The binder covers a patch of a Roseobacteraceae antibiotic biosynthesis monooxygenase where a β-strand near the C-terminus runs beside a helical segment. Hydrophobic side chains lie between the two, and acidic ones line the edges. The binder is a 124-residue nanobody, numbered sequentially along its chain rather than by an antibody scheme. Every structure and binding outcome here comes from computation, with nothing measured experimentally.

Target sequence: MAVLVIAELKTAYERRDTLLEFVQTLAAHSRAEPGCLSYRPMLDVDQAGTIVIVEKWQSAAALEAHGQTAHMADFKAELGGVEVSIETFDIANPS

Starting nanobody: QVQLVESGGGLVQAGGSLRLSCAASRRILSRYAVAWFRQAPGKEREFVAKIGGFSGRTTYGDSVKGRFTISRDNAEYLVYLQMDSLKPEDTAVYYCAAGIFASTSTSPESYDYWGQGTQVTVSS

Predicted structure:
């Protein structure tokens, strides 16, 4: 079973562009990981301080390994003052 | 304020059943995955089961799969661990935990909030 991840990162609008730089760095590293099927940061058009990341991972094991990476640790260190919400869903693997 | 309080531990004979409860705030249950971990004397803390917040997605450790069931009652702000077919090897302190990254990880480092633990003892 593949895993869909929806992460919301809410911050003050003044800090959004700085956070986005960290998210873009995270995304570049995450796309190179084994089992990363997609990693898509998005801006919420109606909530100016909100970044949404939609991720697809080949398996729960790939997602677990992602959580252990140095780039995730580096990113987590930058989340002070950011409200984070993360949900995961089992999905069928794309063909 | 975020608190997790376990209850329901005790002594049970091998082959028996026990249900643990974790009382958690509305804020925890609406946003975070909640998990059970256990620690036997002299051993590392072991992942047992987790349940996602909104999604309700469940994950189980290999040693308990098929015997334990995690569930949640959002109206009562409770997460349950139903433990069936208990073995002496299940003897441990059981901890309820929650975290921002808990939905994506079974590693203890991904869990920000921990209860004080409840003892489960399975006699042979």
């Amino acid at each position: 079973m593949a895993v869909l991840v929806i992460a919301e990162l809410k911050t003050a609008y003044e800090r959004r562009d700085t956070l986005l730089e960290f998210v873009q760095t995270l995304a570049a590293h995450s796309r190179a990981e084994p089992g990363c099927l997609s990693y898509r940061p998005m801006l919420d058009v109606d909530q100016a301080g909100t970044i949404v990341i939609v991720e697809k991972w080949q398996s729960a094991a790939a997602l677990e390994a992602h959580g252990q990476t140095a780039h995730m640790a580096d990113f987590k260190a930058e989340l002070g003052g950011v409200e984070v919400s993360i949900e995961t869903f089992d999905i069928a693997n794309p063909s | 304020q975020v608190q997790l309080v376990e209850s329901g531990g005790g002594l049970v004979q091998a082959g028996g059943s026990l249900r643990l409860s974790c009382a958690a705030s509305r804020r925890i249950l609406s946003r975070y995955a909640v998990a059970w971990f256990r620690q036997a004397p002299g051993k590392e803390r072991e992942f047992v089961a987790k349940i996602g917040g909104f999604s309700g997605r469940t994950t189980y450790g290999d040693s308990v799969k098929g015997r334990f069931t995690i569930s949640r009652d959002n109206a009562e702000y409770l997460v349950y661990l139903q433990m069936d077919s208990l073995k002496p090897e299940d003897t441990a302190v059981y901890y309820c935990a929650a975290g921002i990254f808990a939905s994506t990880s079974t590693s203890p480092e991904s869990y920000d909030y921990w209860g004080q633990g409840t003892q489960v003892t399975v006699s042979s």

In the starting model, CDR1 and CDR2 lie along the target's strand from Glu83 to Asp90, while CDR3 spans the strand and the helical side, reaching the target's Leu63, Glu64, Met72 and Lys76. All substitutions are in the binder. Each variant is built on and compared with the reference, the best design up to that point, which is initially the starting nanobody.

## Variant 1: S103A and T104S

In CDR3, Ser103 hydrogen-bonds to the backbone of the target's Ile86, and Thr104 rests against its Leu63. With both shortened, predicted binding is greatly reduced, and the starting design remains the reference. The model cannot place the variant reliably. A hydroxyl and a methyl group disappear together, so neither loss can be blamed alone.

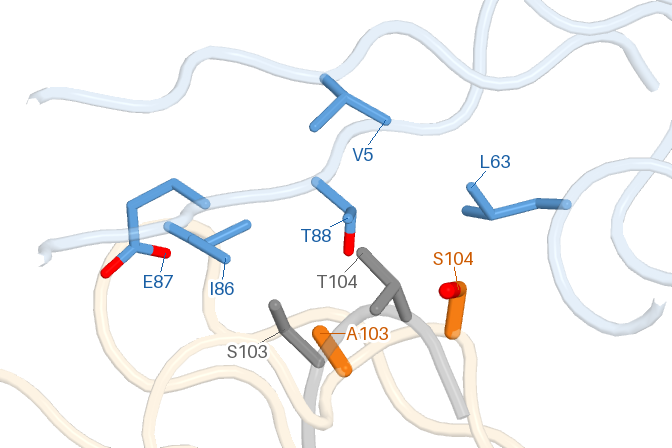
S103A and T104S overlaid on the earlier design's pose near Leu63, Ile86 and Thr88, with old side chains gray, new ones orange and target residues blue. These views use one predicted model apiece and draw its polar contacts as dashes; the text goes by what most predictions agree on, which may be fewer bonds.

## Variant 2: F54K

Phe54 in CDR2 lies against the target's Glu87 and hydrogen-bonds to it through its own backbone. The modelled interaction gets stronger with lysine, and this variant becomes the reference. Lys54 keeps both contacts. No salt bridge appears, but a positive side chain plausibly suits this acidic strand better than an aromatic ring does.

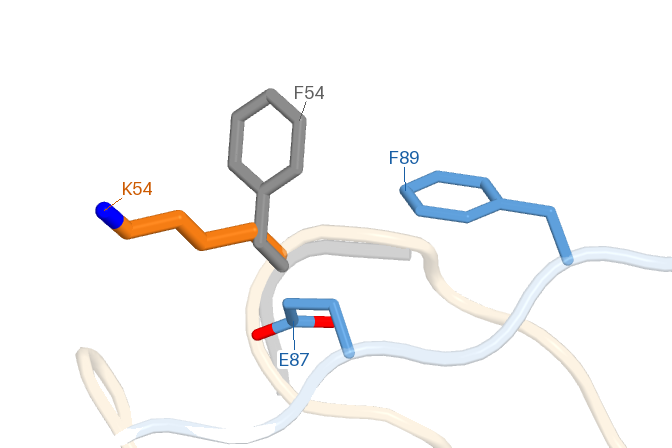
F54K beside the target's Glu87 and Phe89.

## Variant 3: R31L and S55L

Arg31 in CDR1 forms a salt bridge with the target's Glu83, though it also sits near the like-charged Lys10. Ser55 in CDR2 hydrogen-bonds to the target's Glu87 and Thr88 backbone and touches Phe89. The double leucine variant comes out far behind in the prediction and is dropped. It has no dependable binding position. Leucine side chains can form neither salt bridges nor hydrogen bonds, a likely cost that cannot be divided between the two sites.

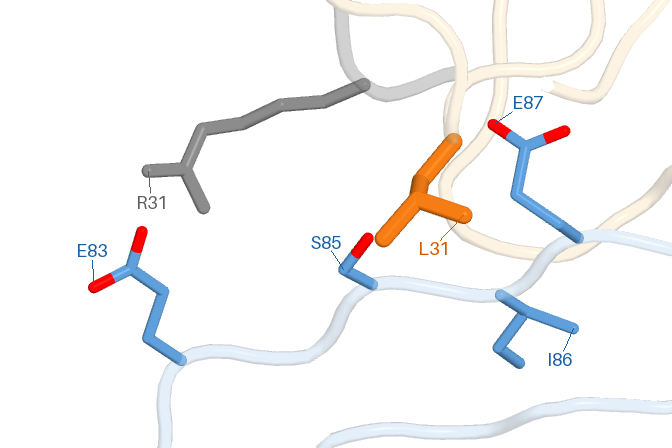
R31L overlaid on the earlier design's pose, with the target's Glu83, Ser85, Ile86 and Glu87.

## Variant 4: G52W

Gly52 in CDR2 only grazes the target's Glu87. Tryptophan here sends computed binding sharply down, so glycine stays. No convincing complex emerges. The large ring may crowd the interface or distort a loop that relies on glycine's small size.

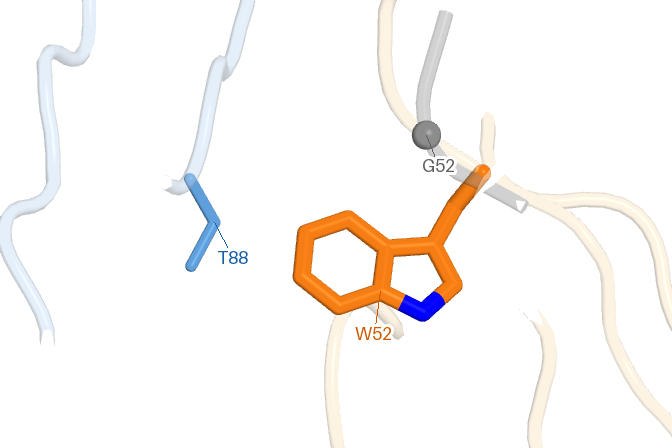
G52W near the target's Thr88.

## Variant 5: S107A

Ser107 in CDR3 hydrogen-bonds to the target's Glu64. Predicted binding is essentially unchanged with alanine, and the reference keeps serine. Ala107 bonds to Glu64 through its backbone, which suggests that the hydroxyl is dispensable.

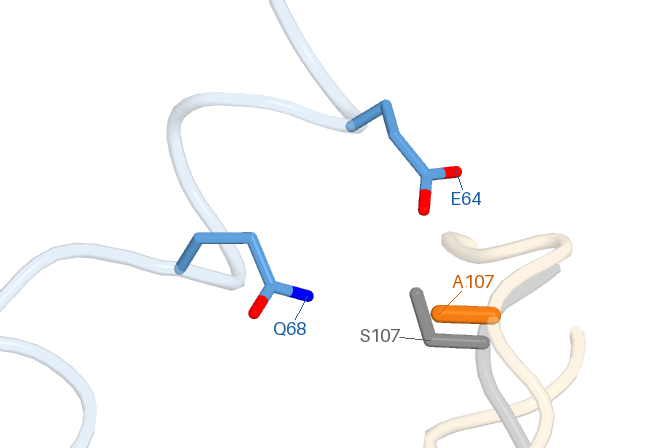
S107A with the target's Glu64 and Gln68.

## Variant 6: I100M

Ile100 in CDR3 leans on Val84 of the target's strand. With methionine, predicted affinity stays about level, and the substitution is not adopted. Met100 makes the same contact, so this spot seems to accept either a branched or a straight hydrophobic chain.

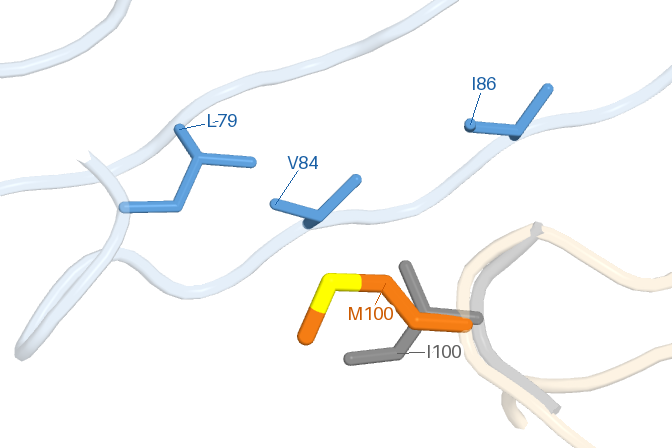
I100M among the target's Leu79, Val84 and Ile86.

## Variant 7: S103G

Ser103 touches the target's Ile86 and hydrogen-bonds to its backbone. The modelled interaction gets much weaker with glycine, leaving the reference as it is. The binder's placement becomes uncertain. Glycine removes the β-carbon along with the hydroxyl, which may both sacrifice packing and make CDR3 too flexible.

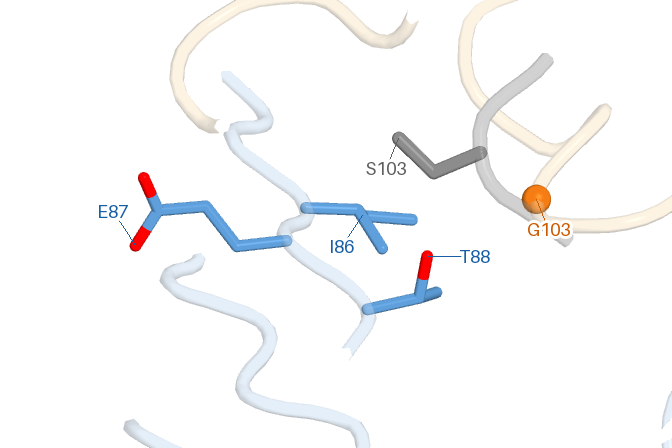
S103G alongside the target's Ile86, Glu87 and Thr88.

## Variant 8: S103Y and T104W

Aromatic residues replace Ser103 and Thr104, which contact the target's Ile86 and Leu63 respectively. Predicted affinity decreases steeply, and neither substitution is kept. The model finds no trustworthy arrangement of the two proteins. Two adjacent bulky side chains probably exceed the room between strand and helix, although either might be responsible.

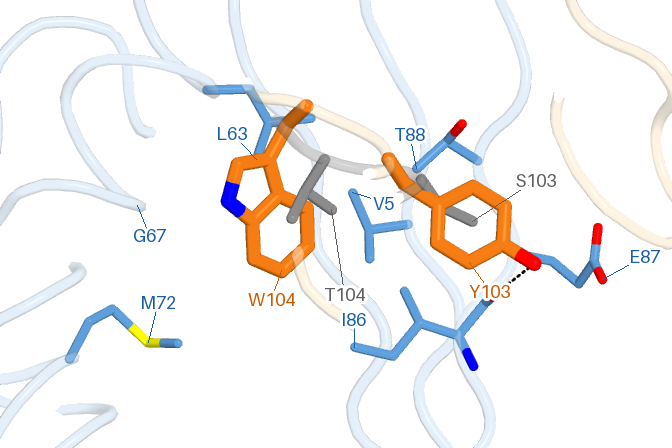
S103Y and T104W amid target residues including Leu63, Met72, Ile86 and Thr88.

## Variant 9: R57N

Arg57 in CDR2 stretches across the target's Thr88, Phe89 and Asp90, with a hydrogen bond to Thr88 and a salt bridge to Asp90. Asparagine puts the design far behind in the prediction, and arginine is retained. Asn57 manages only a hydrogen bond to the Thr88 backbone. It appears to lack both the reach to cover this stretch and the charge to pair with Asp90.

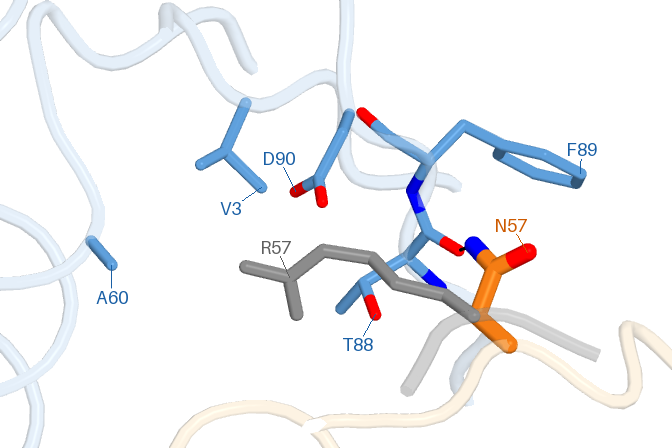
R57N with the target's Thr88, Phe89 and Asp90.

## Variant 10: K54F and T104S

Lys54, against the target's Glu87, reverts to phenylalanine, while Thr104, against the target's Leu63, becomes serine. Computed binding goes down heavily, and the reference stands. No reliable complex is predicted. This sequence differs from the starting nanobody, which does have a defined interface, only by T104S. That points to the missing methyl group at 104, which could also account for variant 1.

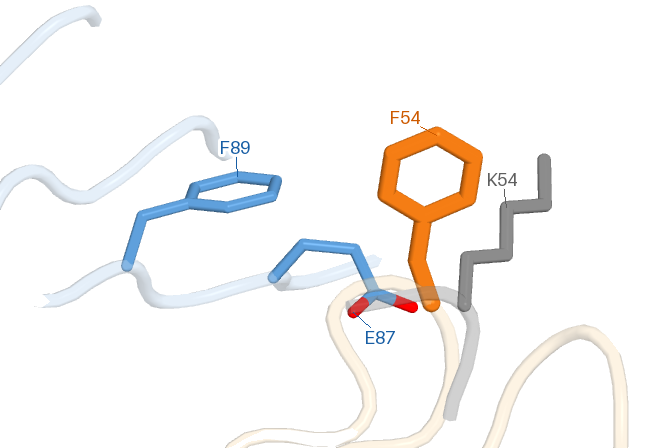
K54F overlaid on the earlier design's pose, beside the target's Glu87 and Phe89.

## Variant 11: T104M

Methionine replaces Thr104, whose contact on the target is Leu63. Predicted affinity increases, making this the new reference, with F54K and T104M. Met104 keeps the Leu63 contact and also reaches the target's Ile86. A longer, flexible hydrophobic chain probably fills the space between helix and strand more completely than threonine, without the rigid bulk of tryptophan.

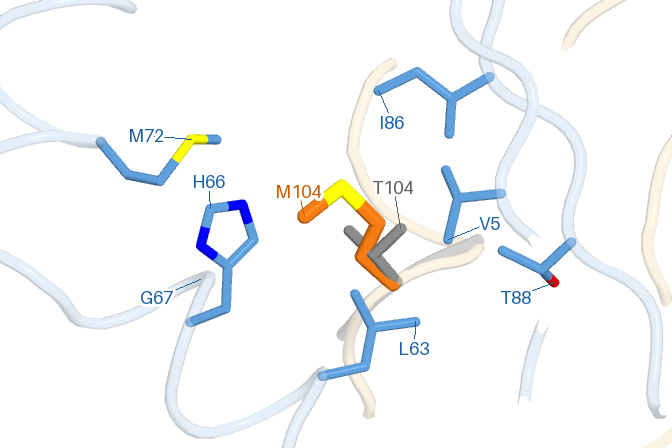
T104M surrounded by target residues including Leu63, Met72 and Ile86.

## Variant 12: Y32I and S105A

Tyr32 in CDR1 only brushes the target's Val84, while Ser105 in CDR3 hydrogen-bonds to its Glu64. Predicted binding is severely reduced by the pair, which is discarded. The model no longer settles on a binding position. The lost serine hydroxyl is one candidate cause, but the tyrosine may help support the binder's own loops, and this variant cannot separate the two.

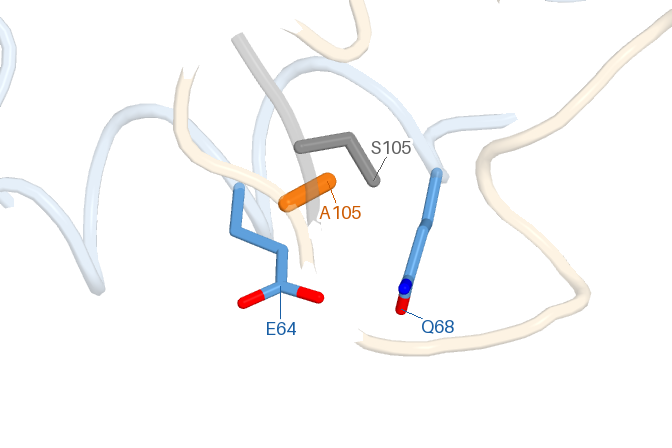
S105A near the target's Glu64 and Gln68.

## Variant 13: F101Y

Phe101 in CDR3 nestles among the target's Met72, Lys76, Leu79 and Ile86. On adding the hydroxyl of tyrosine, the modelled interaction gets far weaker, so phenylalanine stays. The complex cannot be modelled with confidence. This largely hydrophobic pocket probably offers too little room, or no hydrogen-bond partner, for a polar group at the ring's tip.

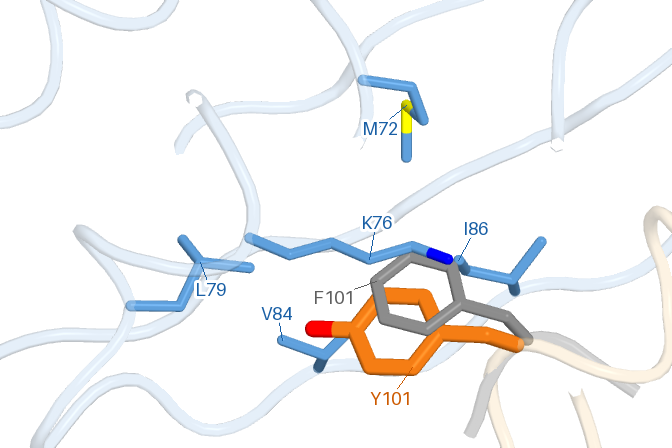
F101Y among the target's Met72, Lys76, Leu79, Val84 and Ile86.

## Variant 14: R57M

Arg57 hydrogen-bonds to the target's Thr88, lies along Phe89 and pairs with Asp90. With methionine, computed binding goes down, though less than with asparagine, and the reference is unaltered. Met57 still touches Phe89 and Asp90 but makes neither polar interaction. Together, the two replacements suggest that a long chain supplies part of arginine's value and its charged tip supplies more on top.

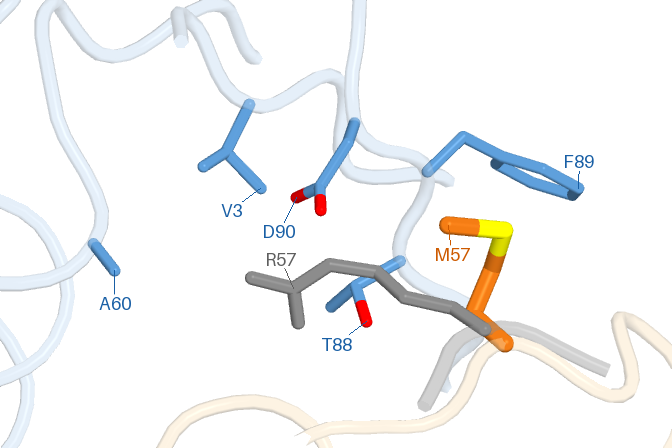
R57M beside the target's Thr88, Phe89 and Asp90.

## Variant 15: S103A and S110L

In the current reference, Ser103 hydrogen-bonds to the backbone of the target's Ile86 and, through its own backbone, to Thr88. Ser110, further along CDR3, has no consistent partner. The variant comes out ahead in the prediction, and both substitutions join the reference.

Ala103 sits against Ile86, and Leu110 covers the target's Gly67, where the absence of a side chain leaves helix surface open to a hydrophobic group. Elsewhere, the binder's Glu109 gains a hydrogen bond to the target's Gln68, and its Asp112 a salt bridge to the target's Lys76. Met104 trades Ile86 for Met72, and Arg31 loses a hydrogen bond to the target's Val84 backbone.

CDR3 seems to settle more fully onto the helical side, though neither substitution can take the credit alone. The Ser103 hydroxyl is evidently not essential in this setting, so glycine's cost more likely reflects flexibility or the missing β-carbon.

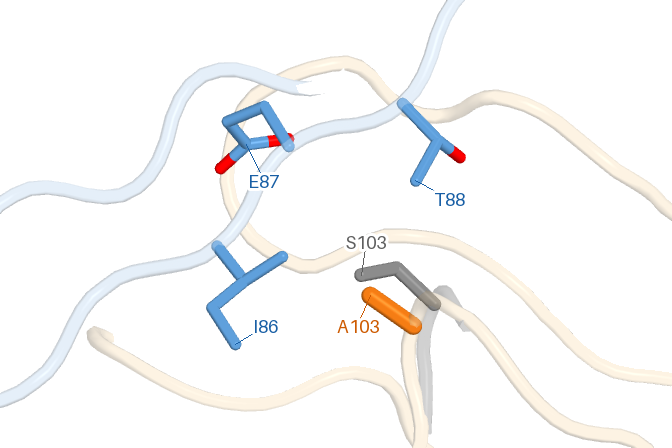
S103A with the target's Ile86, Glu87 and Thr88.

## Variant 16: G52W

Tryptophan again replaces Gly52, which now has no regular contact with the target. Predicted affinity decreases drastically, and the substitution is set aside. Once more the binder's position is unresolved. Contacts do not explain this result, but seeing it in two backgrounds supports the idea that CDR2 cannot accommodate such bulk here.

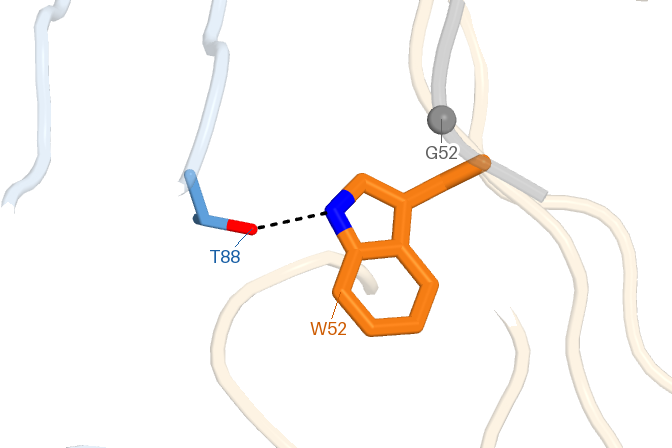
G52W in the vicinity of the target's Thr88.

## Variant 17: S107D

Ser107 now hydrogen-bonds to both Glu64 and Gln68 of the target. Computed binding holds about steady with aspartate, which is not carried forward. Asp107 hardly contacts either residue, and the binder's Glu109 loses its bond to Gln68. Meanwhile, Thr106 gains a hydrogen bond to Glu64 and Met104 regains Ile86. These shifts may offset the losses, and the added negative charge may stay far enough from Glu64 to matter little.

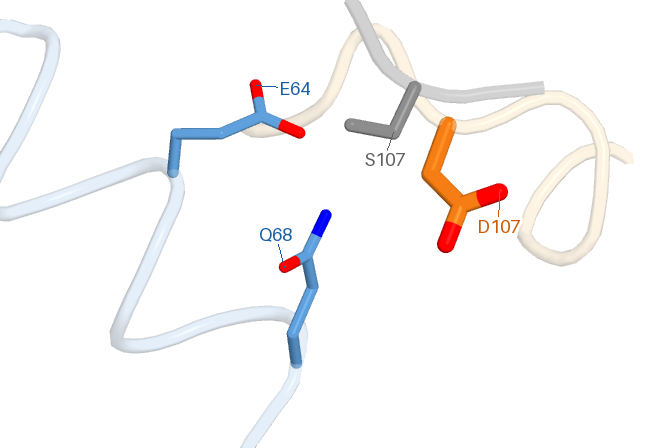
S107D near the target's Glu64 and Gln68.

## Variant 18: S107A

Alanine now replaces the Ser107 that bonds to the target's Glu64 and Gln68. The variant finishes roughly even in the prediction, so serine remains. Ala107 makes only glancing contact, and Met104, Thr106 and Glu109 adjust just as they do with aspartate. All three substitutions at 107 suggest that its hydrogen bonds are replaceable.

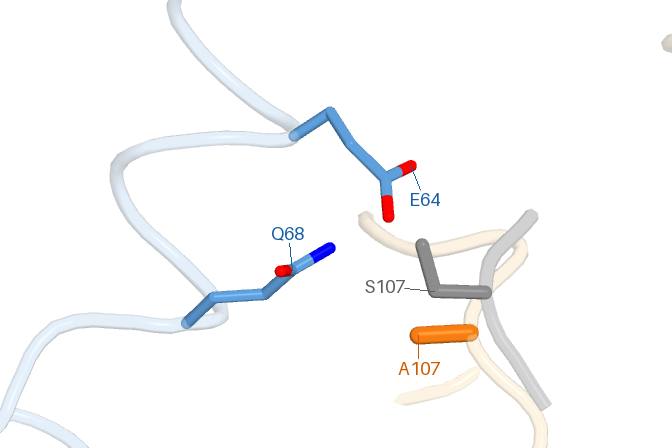
S107A beside the target's Glu64 and Gln68.

## Variant 19: S105R

Ser105 hydrogen-bonds to the target's Glu64. Predicted binding is strongly reduced with arginine, and the reference is kept. No credible complex forms in the model, despite the complementary charge. Together with variant 12, this suggests that the site favors a small hydrogen-bond donor, with arginine perhaps too long to fit.

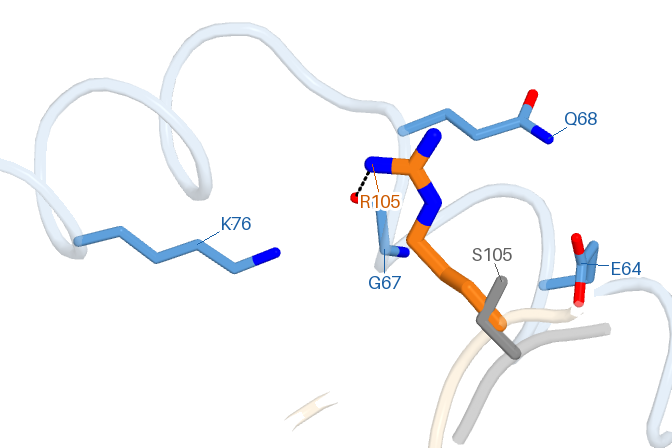
S105R with the target's Glu64, Gly67, Gln68 and Lys76.

## The resulting design

The best design is variant 15, which carries F54K, S103A, T104M and S110L. It comes out far ahead of the starting nanobody in the prediction, and its modelled interface is of moderate confidence.

Final nanobody: QVQLVESGGGLVQAGGSLRLSCAASRRILSRYAVAWFRQAPGKEREFVAKIGGKSGRTTYGDSVKGRFTISRDNAEYLVYLQMDSLKPEDTAVYYCAAGIFAAMSTSPELYDYWGQGTQVTVSS

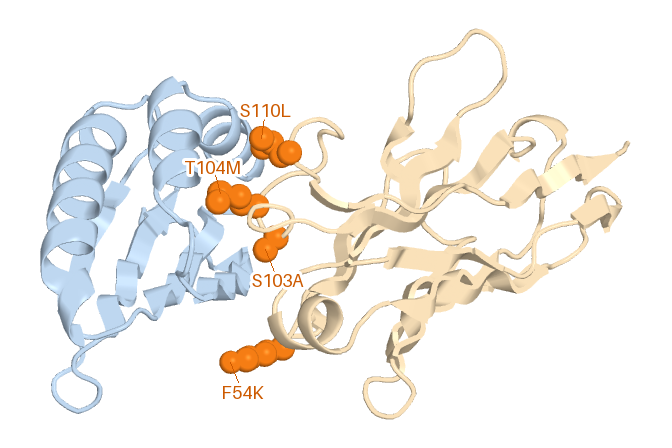
The whole final complex, with the target pale blue, the binder pale orange and the side chains that differ from the start as orange spheres.

## What the predictions favor

At the center, the predictions favor closely fitted hydrophobic side chains. The binder's Phe101 occupies the pocket formed by the target's Met72, Lys76, Leu79 and Ile86, and Met104 covers the target's Leu63 and Met72. Isoleucine or methionine serves at binder position 100, against Val84. A small residue at 103 and leucine at 110, over the target's Gly67, complete this region, although Ala103 and Leu110 are supported only as a pair.

Along the target's acidic strand, long positive side chains are favored: the binder's Arg57 for Asp90 and Lys54 beside Glu87. Its Arg31, paired with Glu83, and Ser55, bonded to Glu87, are worth keeping, though they are tested only together. On the helical side, the binder's Ser105 and Thr106 hold the target's Glu64, and its Glu109 and Asp112 meet Gln68 and Lys76. Position 107 tolerates serine, alanine or aspartate.

In the binder, the predictions argue against tryptophan at 52, an uncharged residue at 57, a ring hydroxyl at 101, glycine at 103, serine at 104, paired aromatics at 103 and 104, and arginine at 105.